Sequence changes in a nanobody modelled against a DUF6275 family protein

The target was a DUF6275 family protein from Limosilactobacillus oris, possibly a single domain of it: MTTEQFIKLAKEKVKDYTYQEVLCKDESYSDHFSTFVVWQVKVLQNYKALLATSINGDQHYYEATYNGDKNQLYLDVYNKEDNKNFGVKKHDDQKYTVQVIKNIPNSFLNIEMYDSKILFSTAAEKIGWRTHFTQAELDRLKQRDDIAIDWSKAIIEPVEDD

The starting binder was a nanobody (VHH) of 122 residues: QVQLVESGGGVVQAGGSLRLSCAASGSGFRILSMAWYRQAPGNVRRLVAAITAGVGRTNYEDSVRGRFTISRDNAENTVSLQMNSLKPEDTAIYYCNVFFYNSDSKRYEDSWGQGTQVTVSS

In silico complex, binder last:
């Protein structure tokens, strides 16, 4: 079994399955689609490929596996069950507020963007001032001698980005 | 230590005005911010207005913006709240709060006044 022979056989089995199960034996469609390889691999005497068709609305993927030890081709048929998306933030993108005294809304740390001057006010961000910090920024702020915050008692809470 | 003395509360008709005052006294502190808070019965204490030391940046709760004015006298360490166009919803105990640097403890601290009752009758 060569790679070319494997792919030809795999495509043939995908076409047969598509004709029988997807097109419900409607011969008017039997030659109006293509079968293509998404990826393929060979390891020793074994071949594997993922295949799909050009049929609009066909959600199937086909995984063809040739076991060279048994001279058998397997066709696994996959249907998409679900499609979800997730927003992913880098670990260093999570931001936090710093409140010096619990339940005192004007005790939030504000840092001037340009000069890094300190102001205590609400957590609302105003032009030129920051109240949302990454963990890396917090670590740097803890090293500043001009910030007399007791970091063991400070309220550090995550915030959603705007 | 910081001692706070509040004055100016009372009873007033809707649409009326009151001026609250809070004087900070003592030694060994540097004021960073002064503020007024209020607490209505059954509710949490909420910020009404705050003013920063130095540049005098002000912040107001949305419901009082345009009606209340916070101001500060740096020489006397006094904060005032001018309350105009008072509504029954403004009825609460008003508290002065000072956020300061304590030069003895080398920490940021706050101190509260005793509270003064404001009652607005309809």
């Amino acid at each position: 079994m060569t790679t070319e022979q494997f792919i030809k056989l795999a495509k043939e089995k995908v076409k047969d399955y598509t004709y029988q199960e997807v097109l419900c034996k409607d011969e008017s469609y039997s030659d109006h689609f293509s079968t293509f390889v998404v990826w393929q691999v060979k390891v020793l005497q074994n071949y594997k490929a993922l295949l799909a068709t050009s049929i609009n609305g066909d959600q199937h993927y086909y995984e063809a596996t040739y076991n060279g030890d048994k001279n058998q081709l397997y066709l696994d048929v996959y249907n998409k069950e679900d499609n979800k998306n997730f927003g992913v933030k880098k670990h260093d993108d999570q931001k936090y507020t710093v409140q010096v005294i619990k339940n005192i809304p004007n005790s939030f740390l504000n840092i001037e963007m340009y000069d890094s001057k300190i102001l205590f006010s609400t957590a609302a961000e105003k032009i030129g001032w920051r109240t949302h910090f990454t963990q890396a920024e917090l670590d740097r702020l803890k090293q500043r001698d001009d910030i007399a915050i007791d970091w063991s008692k400070a309220i550090i809470e995550p915030v959603e980005d705007d | 230590q910081v001692q706070l003395v509040e004055s100016g509360g009372g009873v007033v008709q809707a649409g009326g005005s009151l001026r609250l005052s809070c004087a900070a006294s003592g030694s060994g502190f540097r004021i960073l911010s002064m503020a007024w808070y209020r607490q209505a019965p059954g509710n949490v204490r909420r910020l009404v207005a705050a003013i920063t030391a130095g540049v005098g940046r002000t912040n107001y709760e949305d419901s009082v913006r345009g009606r209340f004015t916070i101001s500060r006298d740096n020489a006397e360490n006094t904060v005032s709240l001018q309350m105009n166009s008072l509504k029954p919803e403004d009825t609460a105990i008003y508290y002065c709060n000072v956020f300061f640097y304590n030069s003895d403890s080398k920490r940021y601290e706050d101190s509260w006044g005793q509270g003064t009752q404001v009652t607005v009758s309809s």

The site combined strand residues of the target (S107, N110, L119, F120 and S121) with loop residues, including V100, I101, I104, P105, N106, T122, K126, W129, A148 and I149. At the start, the binder's CDR1 lay against target N106 and F120, CDR2 reached the region from L119 to W129, and CDR3 covered the hydrophobic surface around V100, I101 and F120. Framework residues Y37, L47 and W112 met the target loop from I104 to N106.

All structures and binding changes were computational predictions, and none was confirmed by measurement. Numbering is sequential along each chain and follows no antibody scheme. Each round made changes to the incumbent, the best binder up to that point.

1. The first round combined S33N/F99L. In CDR1, S33 had hydrogen-bonded to target N106, while F99 in CDR3 had rested on target V100, I101, S107 and F120. The predicted binding comparison gave a large advantage to the variant, which became the incumbent. N33 kept the bond to N106 and added bonds to the backbone of target N106 and F120, and L99 retained all its partners except V100. Elsewhere, binder N97 gained a bond to N106 and binder R57 left target L119. The longer amide and smaller hydrophobic side chain may have seated the binder better, although this round could not separate their contributions.

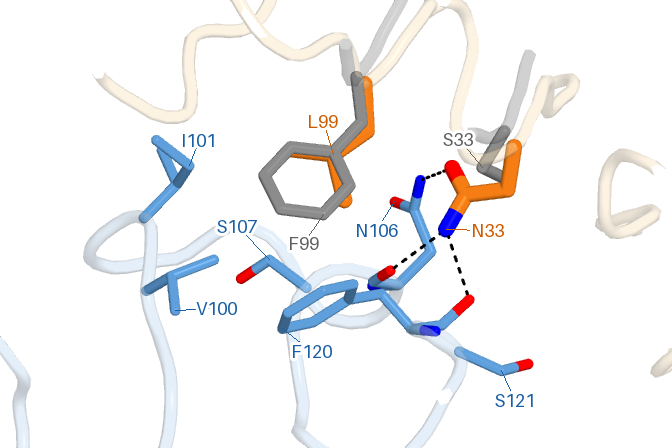
S33N/F99L near target V100, I101, N106, S107 and F120, with old side chains in gray, new ones in orange and target residues in blue. These views use one predicted model apiece and draw its polar contacts as dashes; the text counts only contacts that most of the models share.

2. T52P altered a CDR2 threonine that lay against target L119. The resulting complex was predicted to be less stable than the incumbent's. Proline still touched L119, but the bonds from binder R57 to target N110 and from binder N59 to target T122 disappeared. Its ring probably constrained the loop and displaced these neighbours.

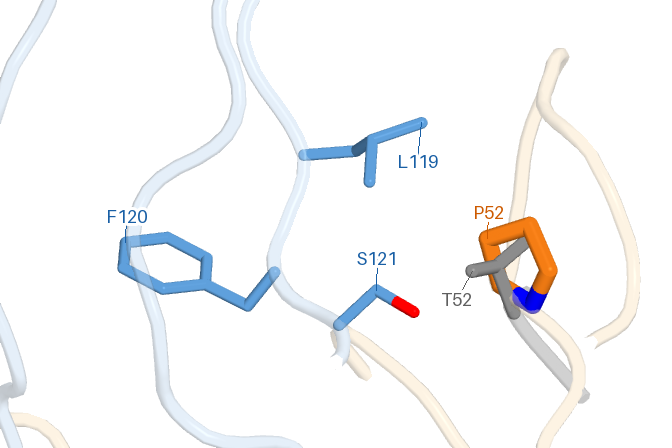
T52P beside target L119, F120 and S121.

3. R57M replaced a CDR2 arginine that hydrogen-bonded to target N110 and pressed against the likewise positive K126. The change was predicted to benefit binding and was carried forward. Methionine gave up the hydrogen bond but nestled against target L119, K126 and W129. It plausibly relieved charge repulsion while offering a flexible, nonpolar surface to the leucine, the tryptophan and the aliphatic stem of the lysine.

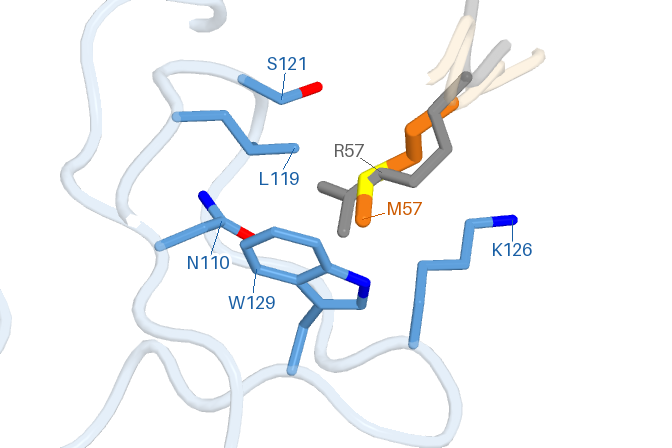
R57M among target N110, L119, K126 and W129.

4. N59W/Y108R changed both CDR2 and CDR3. N59 had hydrogen-bonded to target S121 and T122, while Y108 had covered target V100, F120, A148 and I149 and bonded to the backbone of A148. Predicted binding strongly favored the incumbent. The variant could not be placed reliably on the target, so its contacts were unknown. Bulk at a small polar position and charge on a hydrophobic patch were both possible causes.

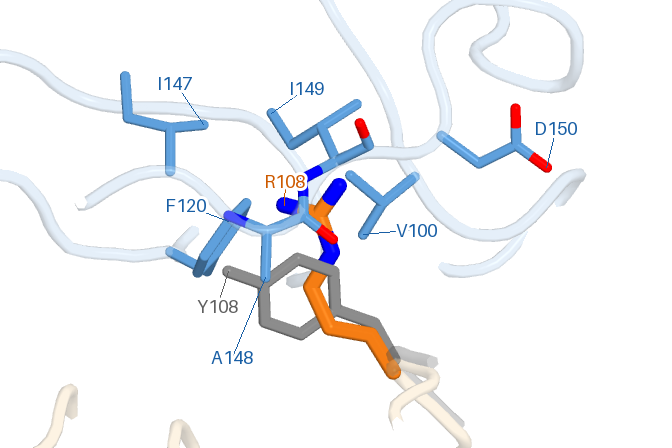
Y108R, overlaid on the earlier pose, near target V100, F120, A148 and I149.

5. N97Y/L99Q/Y108W altered the CDR3 residues that bonded to target N106, touched target I101, S107 and F120, and covered the patch around target A148, respectively. The modelled complex appeared far less stable than the incumbent's, and no dependable binding geometry emerged. Larger rings at 97 and 108 may have crowded the interface, and glutamine put a polar group in largely nonpolar surroundings, but no single change could be blamed.

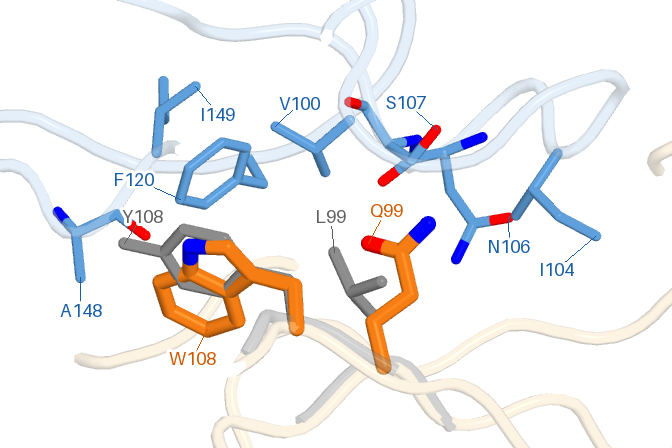
L99Q and Y108W, overlaid on the earlier pose, near target V100, N106, F120 and A148.

6. N97S shortened the CDR3 asparagine that hydrogen-bonded to target N106. It was predicted to be highly detrimental to binding, and the binder's position became uncertain. Serine can also form hydrogen bonds, so the result suggested that the reach and geometry of the amide mattered more than polarity alone.

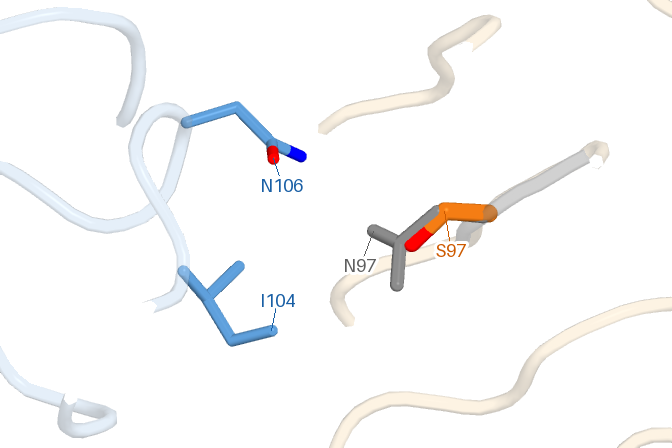
N97S, overlaid on the earlier pose, beside target I104 and N106.

7. L32Q exchanged a CDR1 leucine that leaned on target F120. The predicted binding comparison was essentially a tie, and the incumbent was retained. Glutamine also lay against F120, although binder Y108 lost its bond to the backbone of target A148. Position 32 seemed to tolerate a polar tip, perhaps because the stem of the side chain supplied enough contact.

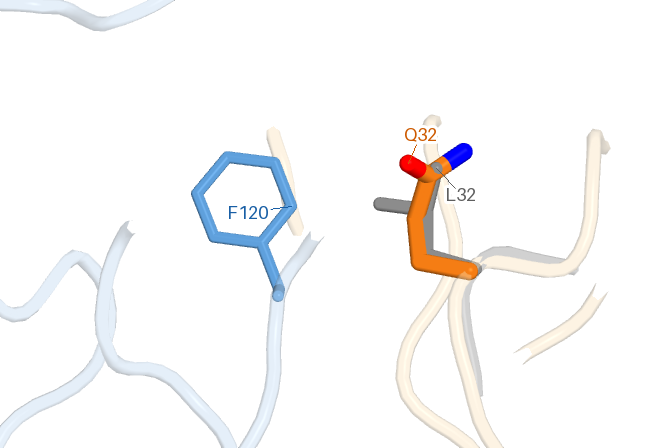
L32Q against target F120.

8. N33S/L99F/D104G restored the starting residues at 33 and 99 and replaced a CDR3 aspartate that had no lasting contact with the target. N33 had bonded to target N106 and F120, and L99 had touched target I101, S107 and F120. The complex was predicted to be much less stable than the incumbent's. Serine lost the backbone bonds, phenylalanine regained target V100, and glycine remained uninvolved. This mirrored round 1 and suggested that the N33 and L99 pair mattered, though glycine might also have loosened the loop.

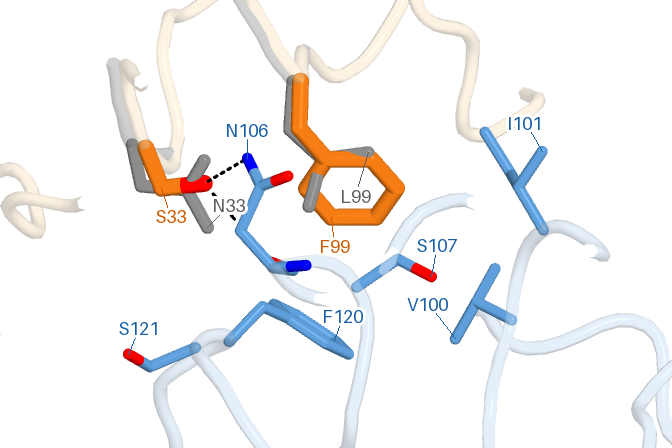
N33S and L99F near target V100, I101, N106, S107 and F120.

9. L99Y/R107N/Y108V fell within CDR3. L99 and Y108 had shared target F120, and binder R107 had sat near the like charge of target K153. The combination was predicted to harm binding severely, and it yielded no trustworthy pose. Any relief from removing the charge was presumably outweighed by crowding at 99, lost coverage at 108, or both.

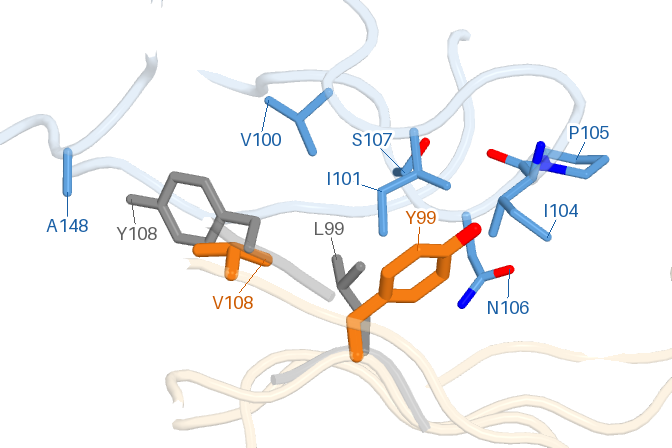
L99Y and Y108V, overlaid on the earlier pose, near target V100, I101, S107 and A148.

10. N33L/L99Q replaced the asparagine bonded to target N106 and F120 and the leucine beside target I101, S107 and F120. The incumbent held a large advantage in predicted binding, and the variant found no well-defined position. Leucine cannot make the side-chain hydrogen bonds of asparagine, and glutamine is costly to bury without a partner, so either exchange of polarity could have been responsible.

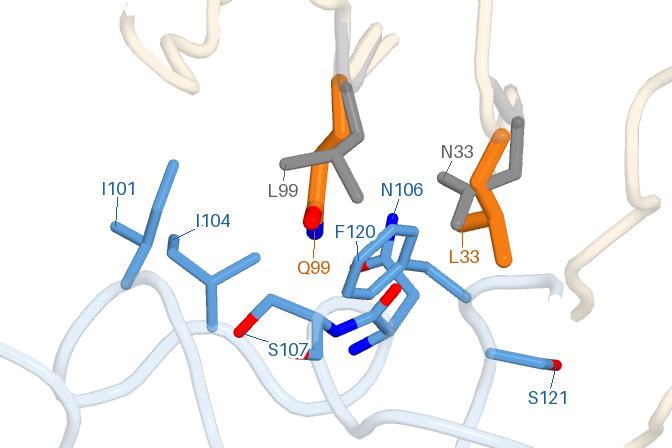
N33L/L99Q, overlaid on the earlier pose, near target I101, N106, S107 and F120.

11. L99P/Y108L changed the CDR3 residues that together covered target V100, I101, F120, A148 and I149. The modelled complex appeared far less stable than the incumbent's, with its arrangement unresolved. Both replacements were nonpolar, which suggested that shape also counted: proline may have distorted the backbone, and leucine lacked the broad face of a ring.

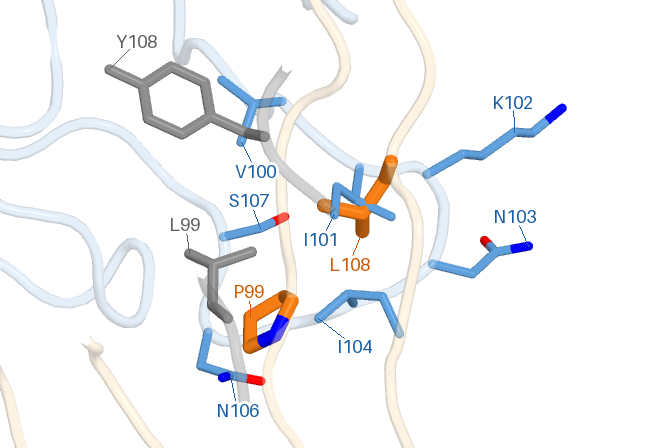
L99P/Y108L, overlaid on the earlier pose, near target V100, I101, I104 and S107.

12. A50K/Y108W enlarged a CDR2 alanine that only grazed target N106 and the tyrosine lying over target V100, F120, A148 and I149. The pair was predicted to be strongly detrimental to binding, and no reliable placement was obtained. Lysine may have crowded the hydrogen bonds around N106, or tryptophan may have been too wide for its patch.

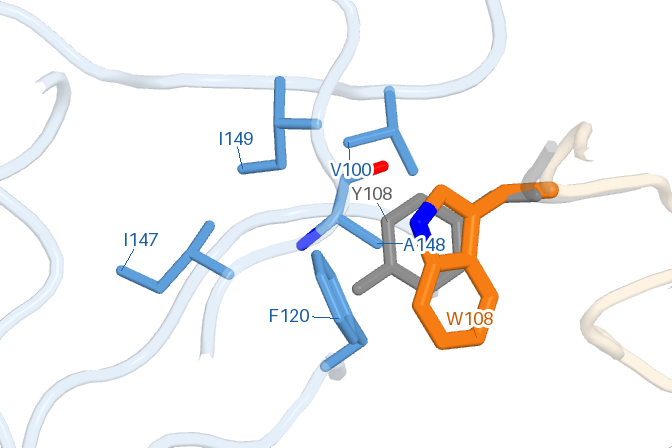
Y108W, overlaid on the earlier pose, near target V100, F120, A148 and I149.

13. T52A/Y101L reduced the CDR2 residue touching target L119 and the CDR3 residue touching target A148. Neither variant nor incumbent had a clear advantage in predicted binding, so the changes were not kept. A52 still met L119, whereas L101 only brushed A148. Binder N33 lost its bond to the backbone of target N106 but settled against F120, and binder A35 reached N106. Neither the threonine hydroxyl nor the tyrosine ring seemed essential, although opposing effects could have cancelled.

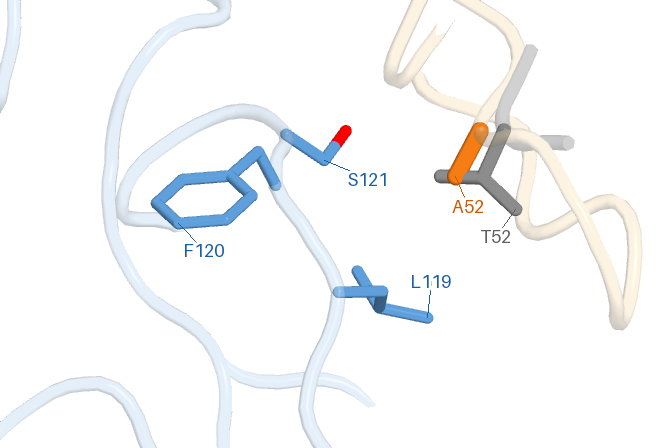
T52A beside target L119, F120 and S121.

14. Y108R, now alone, replaced the ring that covered target V100, F120, A148 and I149. The complex was predicted to be much less stable than the incumbent's and had no credible pose. A flexible, charged side chain was probably a poor match for this hydrophobic patch. This change could have sufficed to explain round 4, leaving the effect of N59W unknown.

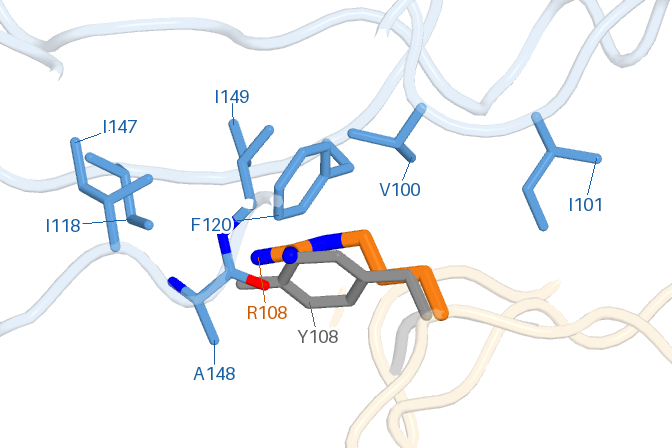
Y108R, overlaid on the earlier pose, near target V100, I101, F120, A148 and I149.

15. T52M lengthened the CDR2 side chain next to target L119. It was predicted to be very unfavorable for binding. Methionine lay against target S121 instead, binder N59 lost its bond to target T122, and binder T58 lost a backbone bond to target K126. Binder R65 also moved away from the like charge of K126, without evident benefit. Together with the proline and alanine variants, this suggested that position 52 needed a small residue that left the loop undisturbed.

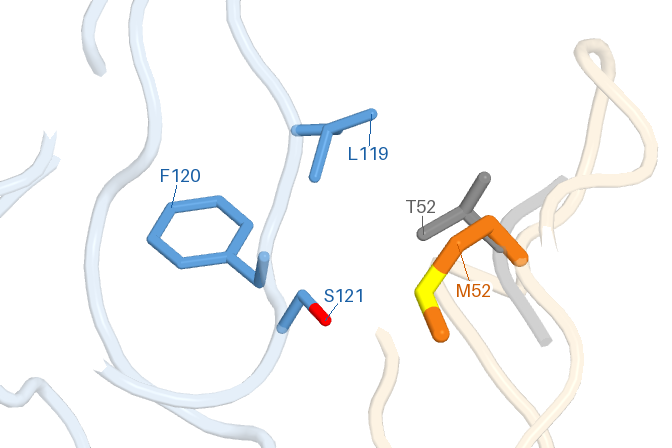
T52M beside target L119, F120 and S121.

16. Y101L/Y108F/D110I altered CDR3, where Y101 had touched target A148, Y108 had covered the hydrophobic patch and bonded to the A148 backbone, and D110 had lain against target I101 and I104. Predicted binding favored the variant, which became the incumbent. L101 stayed on A148, and F108 gave up the hydrogen bond but added target I101 to its contacts. I110 kept the partners of the aspartate, while binder W112 left target I104. Removing a carboxylate from between isoleucines and a hydroxyl from the ring plausibly suited this nonpolar surface, but no individual change could be credited.

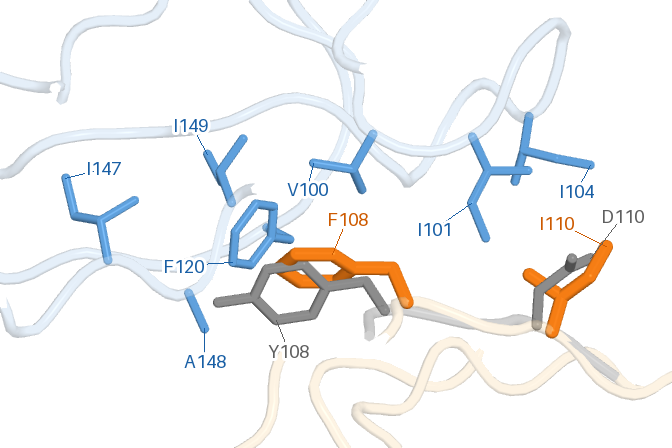
Y108F and D110I among target V100, I101, I104, F120, A148 and I149.

17. A50P/N59Y/N97F replaced the alanine at the edge of target N106, the asparagine bonded to target S121 and T122, and the asparagine bonded to N106. The modelled complex appeared far less stable than the incumbent's, and its geometry was uncertain. Loss of the N97 amide might have sufficed, given round 6, though proline and the bulky tyrosine could also have disturbed CDR2.

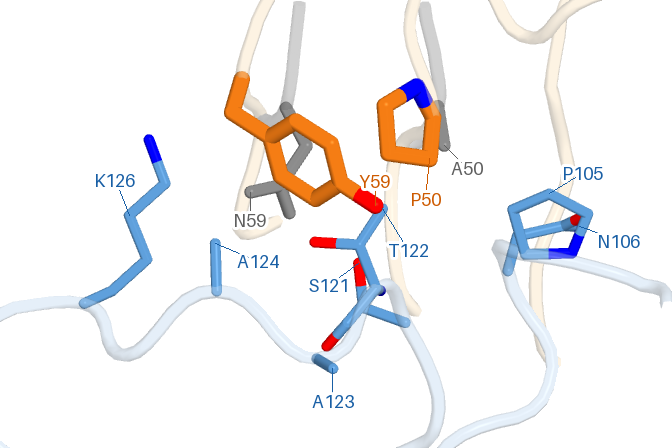
A50P and N59Y, overlaid on the earlier pose, near target P105, N106, S121 and T122.

18. L99F alone restored the starting residue at the CDR3 position facing target I101, S107 and F120. It was predicted to be highly detrimental to binding, and the variant could not be positioned with confidence. Phenylalanine had been accommodated in earlier, lower-ranked designs, but in this background leucine was clearly preferred, probably because the larger ring hindered close seating of its neighbours.

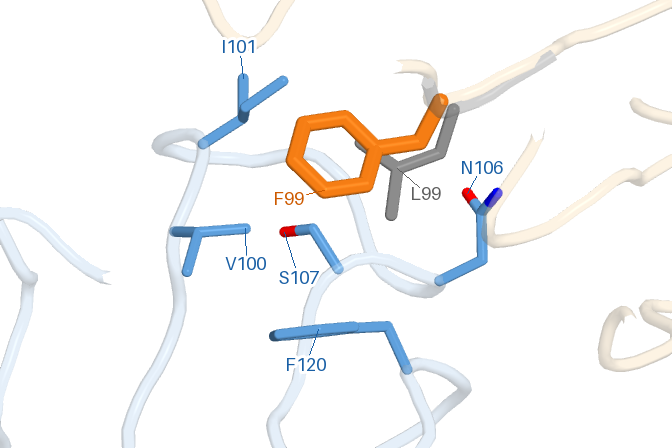
L99F, overlaid on the earlier pose, near target V100, I101, N106, S107 and F120.

The best design was that of round 16, carrying S33N/R57M/F99L/Y101L/Y108F/D110I. Its interface was modelled with confidence, and its predicted binding was far better than that of the starting nanobody.

Its sequence was: QVQLVESGGGVVQAGGSLRLSCAASGSGFRILNMAWYRQAPGNVRRLVAAITAGVGMTNYEDSVRGRFTISRDNAENTVSLQMNSLKPEDTAIYYCNVLFLNSDSKRFEISWGQGTQVTVSS

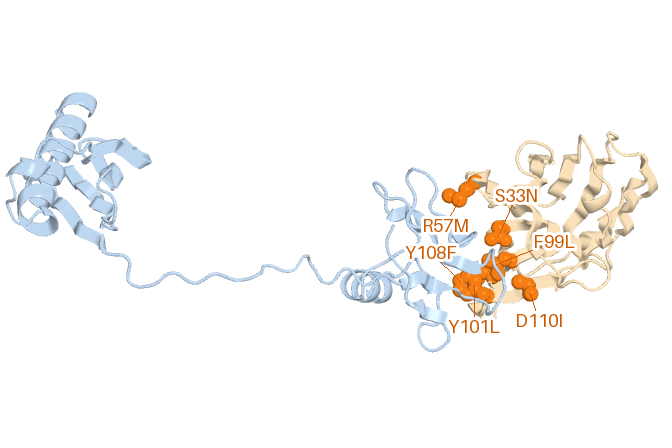
The final complex, with the target in pale blue, the binder in pale orange and side chains that differ from the start as orange spheres.

Overall, the predictions favored a polar anchor beside a closely fitted hydrophobic surface. Target N106 was best met by the binder's N33 and N97, supported by Y37, while binder N59 bonded to target S121 and T122. The surface formed by target V100, I101, I104, F120, A148 and I149 was best served by leucine at binder position 99 and phenylalanine at 108, with isoleucine at 110 as part of the favored combination. In CDR2, the predictions preferred a small residue at 52 and methionine over arginine at 57, next to target K126. Positions 32 and 101 appeared more tolerant. The changes to avoid, on this computed evidence, were loss of the amide at 97, an aromatic ring at 99, arginine at 108, and proline or methionine at 52. Replacing N33 or N59, enlarging A50, and putting tryptophan or an aliphatic residue at 108 were also disfavored, but only in combination with other changes.